The target is a glycoside hydrolase family 19 protein from Betaproteobacteria.

Target sequence: MQLTVEQLCAATGAKPANAALYLAHINSLKDKYAADTAARLAAFLGQVAHESGRFSAVEENLRYSAEALCRVWPSRFHNGDARQLLNGRRPAADFANKPQAIANYVYANRGGNGPENSGEGWKYRGRGLIQTTLKNNYAQTGIALGLDLINTPELLLQPVHAVQSALYYWQSRGCQYLADANDLLTLSRRINGGTNGLAERIELTNRARAVFGLAPISSEKLS

Starting minibinder: MLTPEEEKEKRFEEVREIAKENGFDLDKMRRREVLHFALDEVESRGNEKFYPLFSEVFGIDFFS

Folding the sequences together gives this model.
């Protein structure tokens, strides 16, 4: 199956300019990474469209307000409340709207990154359609794609590599088997860690299925 | 007894229970927030016995 830009837009809700960036790479790579049936491709597109804002975002937005920093990293930041100054928390106001400082602090000493002053938190921030993050994950993805992502991590912003890294992630997590079973709940948990956005992921998957001539998947019972 | 996929789902449920015990609802969190919970749980709460579980569930090397 080879998609047209019109089919990709219809399947994902992506704007034409965004779909055009990734179309050729999806068509050339999907079969290599077990997105090789209409059902598998529809599930892949539903998940990736959700994760990437319909192919509009391939780089982590680290420009957080002080309030958002405390919500996202409650163990790392405080809002000035004396009850929240324990355990080495830093003032969120010192980091608000400073993406490089935020990344270097929150990703320090994690996933193979060096300390805060190494700059590696910013260097190995989230990139690609599924947001590859942290030095060891960049290294593993680089090996799989045949790229030096340790020294040139920005390569994941290129459309071909953004597509390939998402397809590698899909295959390496066995997502193709969950798609074969129509198990969108487990698939969404596999990619997200929970069910955030499940209704949209189901809707996007069924949107792609309709374009590919497949029946919709019924919502999975959770009881 | 359990298939490999059923074992993975059991391990995901373990992570969800650990998150709930610490005041986090993974079902309400964006993917990035879930990843940050996993990273902080190993380091800040001393649950290193769960490192293989979190690494398997999220695919992150927490200790390299």
């Amino acid at each position: 199956m080879q998609l047209t830009v019109e089919q990709l837009c219809a399947a994902t809700g992506a704007k034409p300019a965004n779909a055009a960036l990734y179309l050729a790479h999806i068509n050339s790579l999907k079969d290599k990474y077990a997105a090789d049936t209409a059902a598998r491709l529809a599930a892949f597109l539903g998940q990736v469209a959700h994760e990437s804002g319909r192919f509009s975002a391939v780089e982590e937005n680290l420009r957080y307000s002080a309030e958002a920093l405390c919500r996202v990293w409650p163990s790392r930041f405080h809002n000035g409340d004396a009850r929240q100054l324990l355990n080495g928390r830093r003032p969120a106001a010192d980091f608000a709207n400073k993406p490089q400082a935020i990344a270097n602090y929150v990703y320090a000493n994690r996933g193979g990154n060096g300390p805060e002053n190494s700059g590696e938190g910013w260097k190995y921030r989230g990139r690609g359609l599924i947001q590859t993050t942290l030095k060891n994950n960049y290294a593993q993805t680089g090996i799989a794609l045949g790229l030096d992502l340790i020294n040139t991590p920005e390569l994941l912003l290129q459309p071909v590599h953004a597509v390939q890294s998402a397809l590698y992630y899909w295959q390496s997590r066995g997502c193709q088997y969950l798609a074969d079973a129509n198990d969108l709940l487990t698939l969404s948990r596999r990619i997200n860690g929970g069910t955030n956005g499940l209704a949209e992921r189901i809707e996007l998957t069924n949107r792609a299925r309709a374009v590919f001539g497949l029946a919709p998947i019924s919502s999975e019972k959770l009881s | 007894m359990l298939t490999p996929e059923e074992e993975k789902e059991k391990r995901f449920e373990e992570v969800r229970e650990i998150a709930k015990e610490n005041g986090f609802d993974l079902d309400k969190m964006r993917r990035r927030e879930v990843l940050h919970f996993a990273l902080d749980e190993v380091e800040s709460r001393g649950n290193e016995k769960f490192y293989p579980l979190f690494s398997e569930v999220f695919g992150i090397d927490f200790f390299s």

All structures and changes in binding described here are predicted by computation, and none is measured.

The first variant is D27->V. The binder's D27 lies in a loop against the target's T195, hydrogen bonding to its side chain and backbone, and pairs backbone to backbone with N196. The modelled interface deteriorates, and the starting design remains the running best. The variant cannot be placed reliably on the target, probably because valine has no polar group to hold T195.

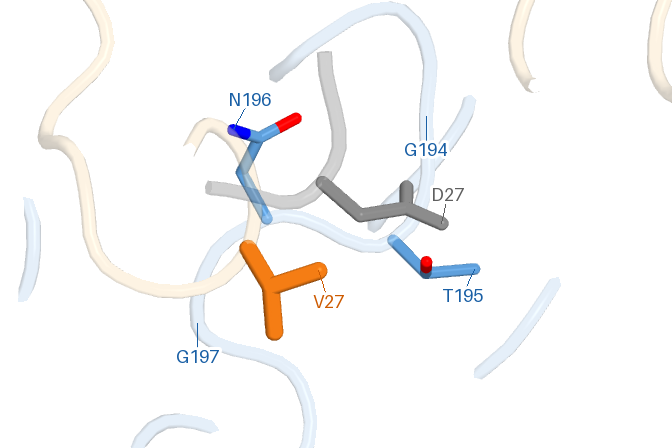
D27->V beside target T195 and N196, with the old side chain gray, the new one orange and target residues blue. Throughout, dashed lines are the polar contacts of just the one model drawn; a bond that most other predictions lack is treated as absent in the text.

D27->N + R31->E pairs another change at this aspartate with one in helix 2. The binder's R31 reaches in among target E51, I191 and N192, hydrogen bonding to Y169 and the backbones of I130 and I191. This variant is expected to be a much weaker binder. Its position is uncertain. A glutamate near the target's E51 would plausibly be repelled, though the loss of D27's charge may also contribute.

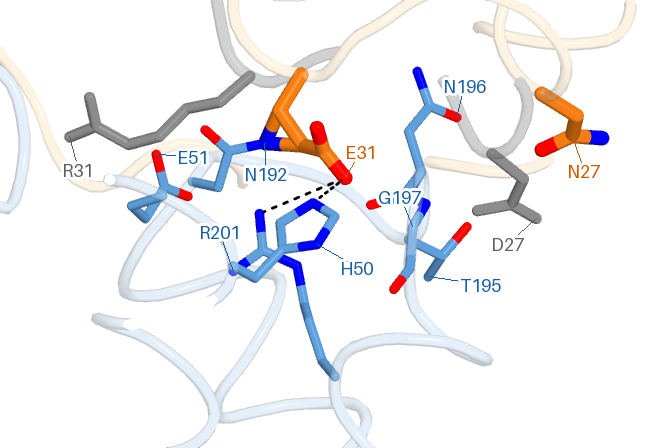
D27->N + R31->E with target E51, N192, T195 and N196.

K8->M changes a helix 1 lysine that sits close to the target's R190, another positive charge. The modelled interface improves, making this the running best. M8 only grazes R190, while the binder's F12 gains contact with R189 and G193, and its V57 gains a backbone hydrogen bond to R173. Relief of repulsion is the likely cause.

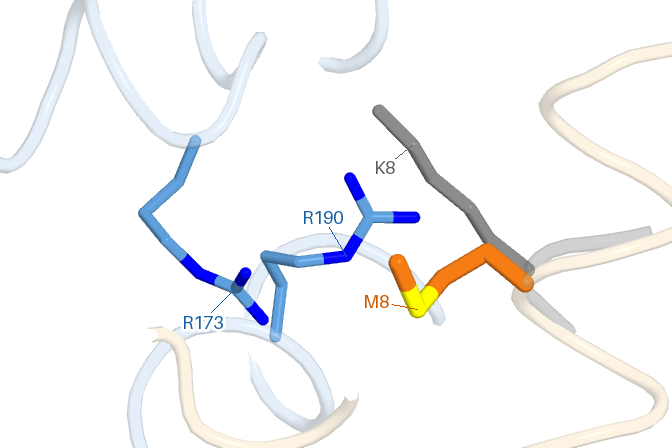
K8->M near target R173 and R190.

In F12->D + V57->L, the binder's F12 starts out against target R189, R190 and G193, and V57 in helix 3 has that backbone bond to R173. The modelled interface deteriorates sharply. No dependable placement emerges. Aspartate complements arginine in charge but may be a poor substitute for a broad ring lying along the arginine side chains; the leucine's share cannot be separated.

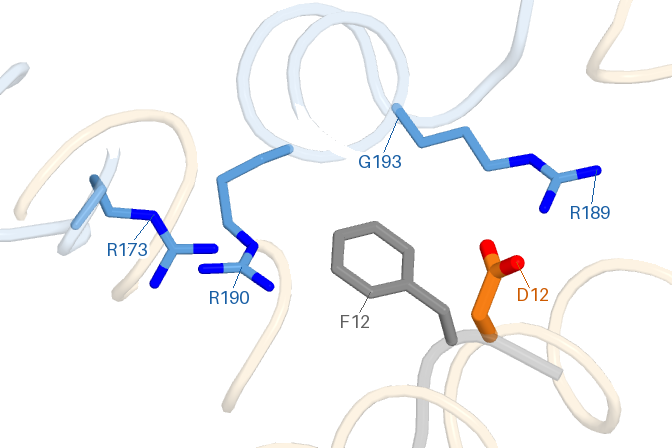
F12->D, from the variant overlaid on the earlier pose, with target R189, R190 and G193.

L26->V + F62->Y alters two binder loop residues. L26 brushes the target's N192 to T195 stretch, and F62 shares a backbone hydrogen bond with G111. A much weaker binder is expected. The model does not settle on a binding position, and such light contacts do not explain why. Either side chain may help shape the binder itself.

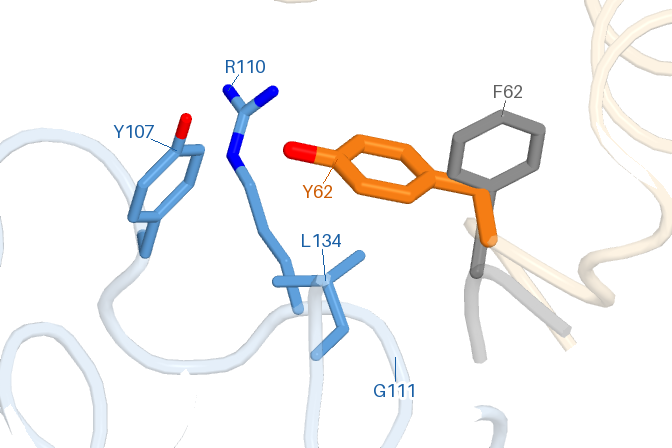
F62->Y near target Y107, R110, G111 and L134.

L39->K replaces a helix 2 leucine that rests on the target's Y107 and R110. The modelled interface deteriorates greatly. With no trustworthy structure to inspect, the likely reading is that lysine gives up a nonpolar fit and brings a positive charge up against R110.

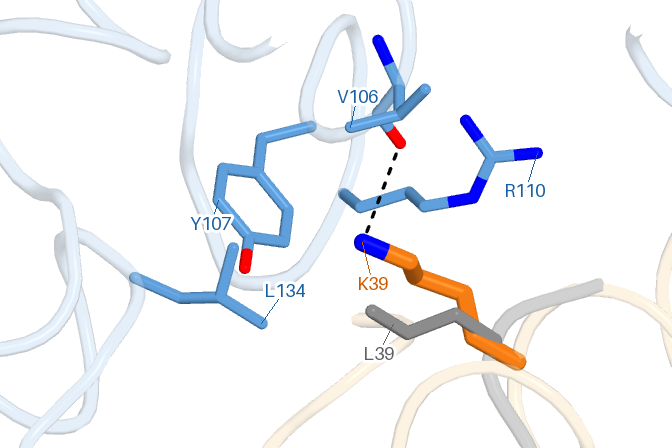
L39->K among target V106, Y107, R110 and L134.

F62->D removes the ring from the binder residue whose backbone bonds to target G111. The variant is expected to be a weaker binder. D62 merely skims G112, and contacts shift elsewhere: the binder's L53 and V57 meet G193, V57 trades its bond to R173 for one to Y169, and R32 and F58 lose bonds to T133 and Y169, respectively. The phenylalanine may help hold the binder's C-terminal end in position.

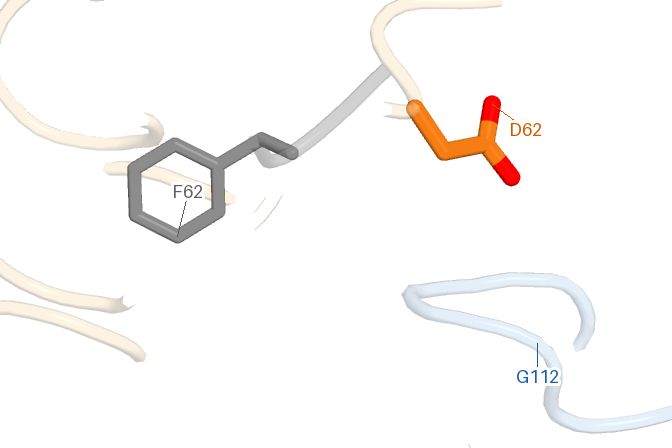
F62->D near target G112, with the old binder overlaid on the new pose.

E56->F changes a helix 3 glutamate that meets the target's R173 through a backbone hydrogen bond. The modelled interface is essentially unchanged, so the K8->M design stays the running best. F56 keeps the bond and lays its ring against R173 and R190. The binder's E13 and D40 gain salt bridges to R189 and R110, but D40 loses its bond to S75, E43 its packing against R110, and V57 its bond to R173. Gains and losses appear to cancel.

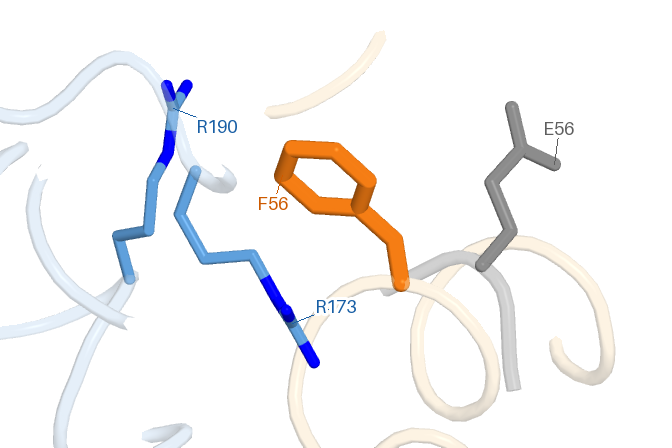
E56->F with target R173 and R190.

R16->S takes an arginine from helix 1, where it sits near the target's R189. The result is expected to be a stronger binder and becomes the running best, carrying K8->M with it. S16 makes no lasting contact with the target. As at position 8, the benefit seems to come from removing a positive charge that faces an arginine.

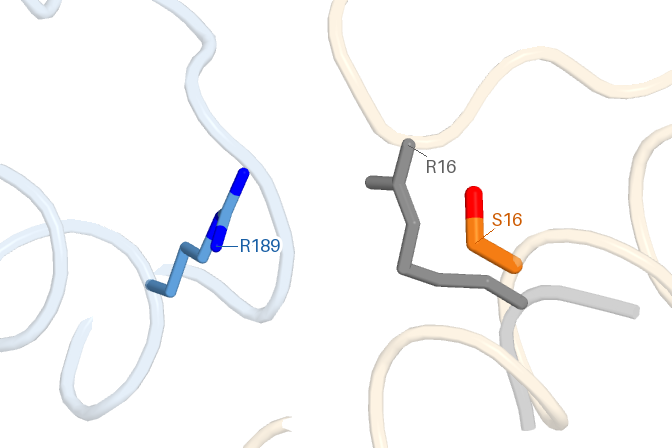
R16->S near target R189.

R32->L changes a helix 2 arginine that forms a salt bridge with target E60 and hydrogen bonds to Y107, Q131 and T133. The modelled interface deteriorates. Leucine still touches E60 and Q131 but makes none of these polar bonds. The binder's F24 also moves from P74 to R71 and V72, and D27 loses its bond to the T195 backbone. Filling this space is apparently not enough without arginine's hydrogen bond donors.

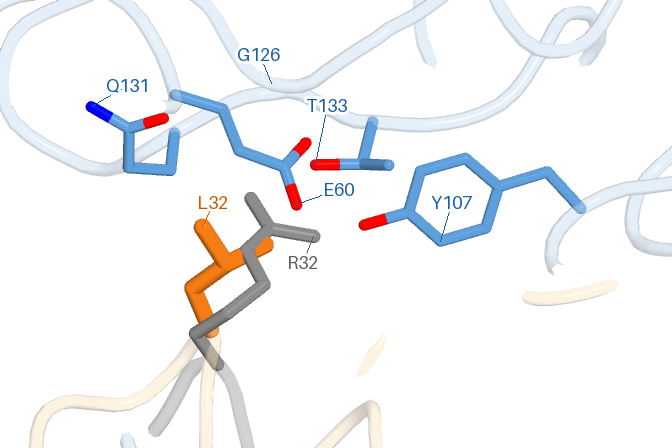
R32->L among target E60, Y107, Q131 and T133.

E33->Q + D61->N turns two binder acids into amides. E33 has no persistent partner in the running best, and D61 lightly touches target G111 and N136. The pair is expected to give a weaker binder. Q33 remains free, while N61 rests against N136 and makes a backbone bond to N137. Elsewhere, the binder's E43 gains a salt bridge to R76 as D40 loses packing there. These contacts do not explain the decline, though losing negative charge may matter on an arginine-rich surface.

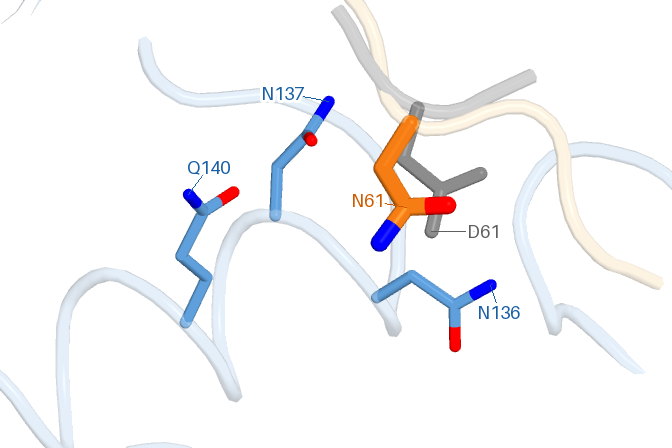
D61->N with target N136, N137 and Q140.

M29->F + E33->I places nonpolar side chains on either side of the binder's R31 and R32. M29 hydrogen bonds through its backbone to the target's N192, while E33 has no regular partner. Here the modelled interface deteriorates badly. The binding position is unresolved. A rigid ring might distort the loop, or branched isoleucine might unsettle the start of helix 2.

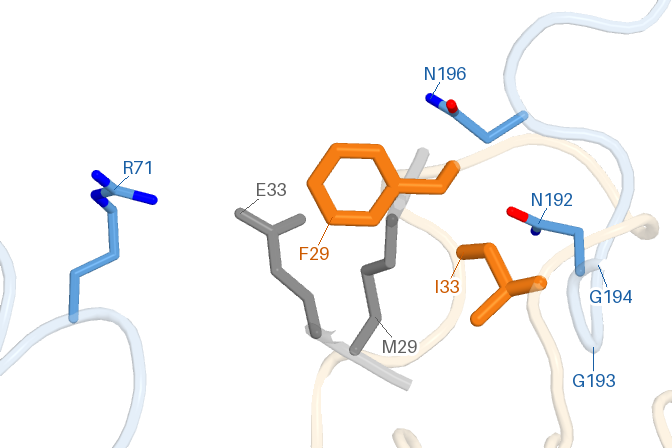
M29->F + E33->I, overlaid on the earlier pose, near target R71, N192, G193 and N196.

L35->F enlarges a helix 2 residue that sits against the target's T133. The variant is expected to bind about as well as the running best and is not kept. F35 extends to Y107 and L134, but the binder's R32 loses packing against E60 and a hydrogen bond to Q131. The ring seems to fit at its neighbour's expense.

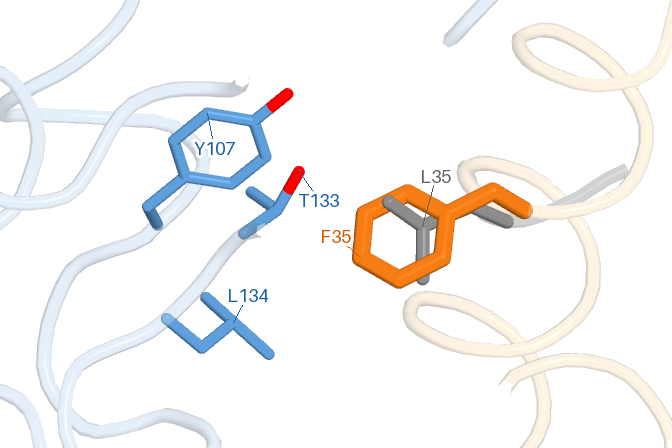
L35->F with target Y107, T133 and L134.

R32->K + F58->L revisits the binder arginine bonded to target E60, Y107, Q131 and T133, and changes a helix 3 phenylalanine that just reaches R173. This is expected to be a far weaker binder. K32 retains only packing against E60, and L58 makes a backbone bond to Y169. Together with the leucine variant at 32, this suggests that the site needs arginine's branched, hydrogen-bonding tip, although F58->L may account for part of the loss.

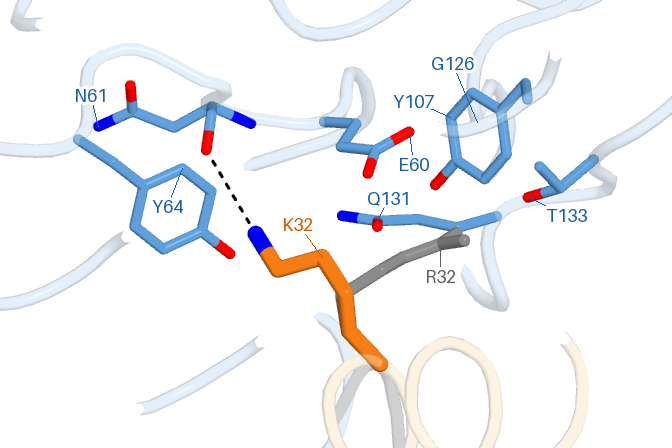
R32->K among target E60, Y64, Y107, Q131 and T133.

K28->L + R30->L removes two positive charges from the binder loop before helix 2. The K28 backbone bonds to target N196, and R30 grazes N192 and N196. The modelled interface deteriorates severely. The variant finds no convincing position, which the old contacts do little to explain. Leucines may suit this polar setting poorly or change the loop's shape.

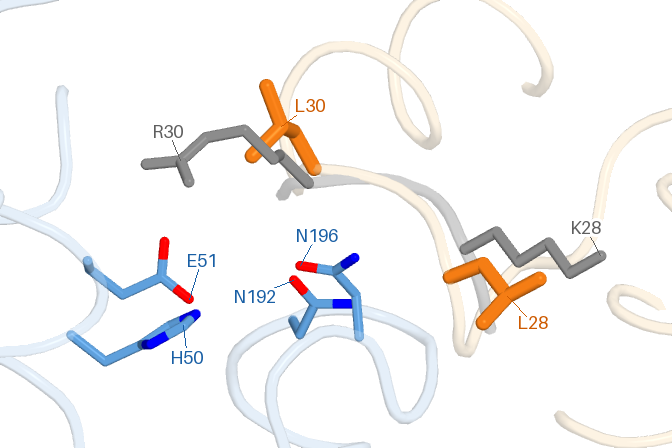
K28->L + R30->L, overlaid on the earlier pose, near target H50, E51, N192 and N196.

L39->F + D40->P changes neighbours in helix 2. The binder's L39 lies against target Y107 and R110, with a backbone bond to the latter, and D40 forms a salt bridge with R76. The expectation is a much weaker binder. Its placement is unreliable. Proline removes the charge and probably disrupts the helix, so this says little about phenylalanine alone at 39.

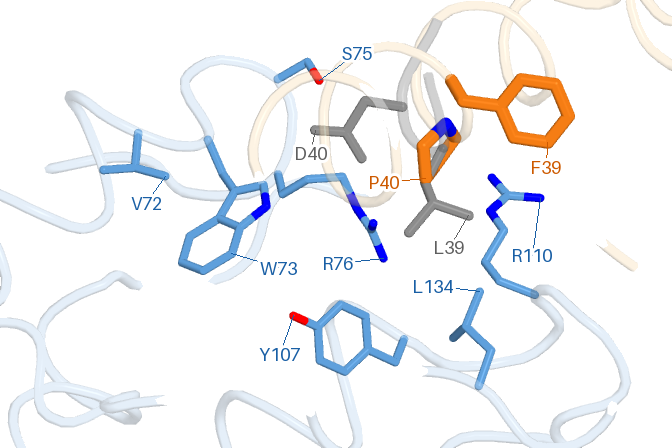
L39->F + D40->P near target W73, S75, R76, Y107 and R110.

R45->I + E56->F combines a change at a helix 2 arginine that makes no consistent target contact with the earlier mutation at the glutamate whose backbone bonds to target R173. The modelled interface improves greatly, and both mutations enter the running best. I45 stays clear of the target, F56 again lies against R173 and R190, and the binder's E13 again gains a salt bridge to R189. E56->F was neutral before R16->S was present, so the gain could come from R45->I, perhaps through lower positive charge, or from the combination. No variant separates these possibilities.

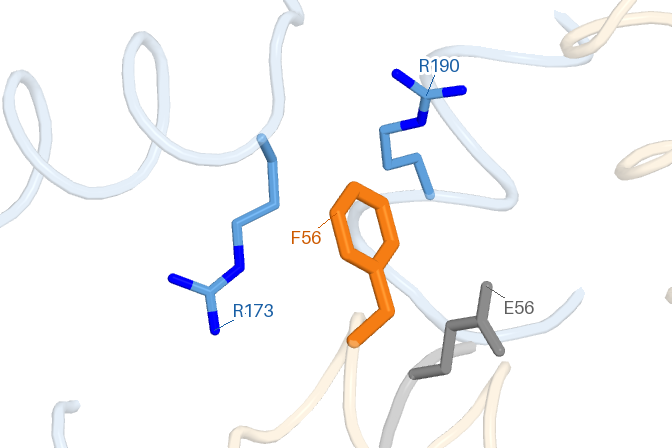
E56->F with target R173 and R190.

This design is the best overall. It carries K8->M + R16->S + R45->I + E56->F and is expected to be a much stronger binder than the start, with a confidently modelled interface.

Final sequence: MLTPEEEMEKRFEEVSEIAKENGFDLDKMRRREVLHFALDEVESIGNEKFYPLFSFVFGIDFFS

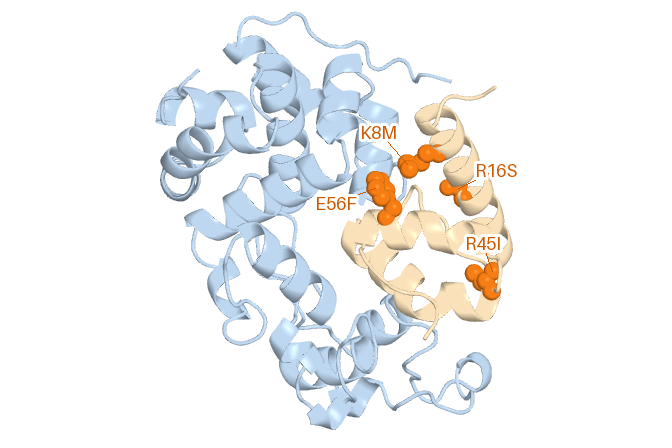
The final complex, with the target pale blue, the binder pale orange and side chains that differ from the start shown as orange spheres.

The predictions favor a binder anchored by arginines at 31 and 32, the first reaching target E51, Y169 and the I130 and I191 backbones, the second E60, Y107, Q131 and T133. They also favor aspartate at 27 for T195, leucine at 39 against Y107 and R110, and keeping phenylalanine at 62. In the best model, the binder's H36 lies against V72, W73 and Y107, and D40 pairs with R76 and R110.

Facing the target's R173, R189 and R190, the favored design has neutral residues at 8 and 16, glutamate at 13 and aromatic rings at 12 and 56, although the evidence for the rings comes from paired mutations. The predictions argue against positive charge beside target arginines and against substituting the polar anchors. Paired mutations also suggest avoiding proline in helix 2 and added nonpolar residues in the loop from 28 to 30.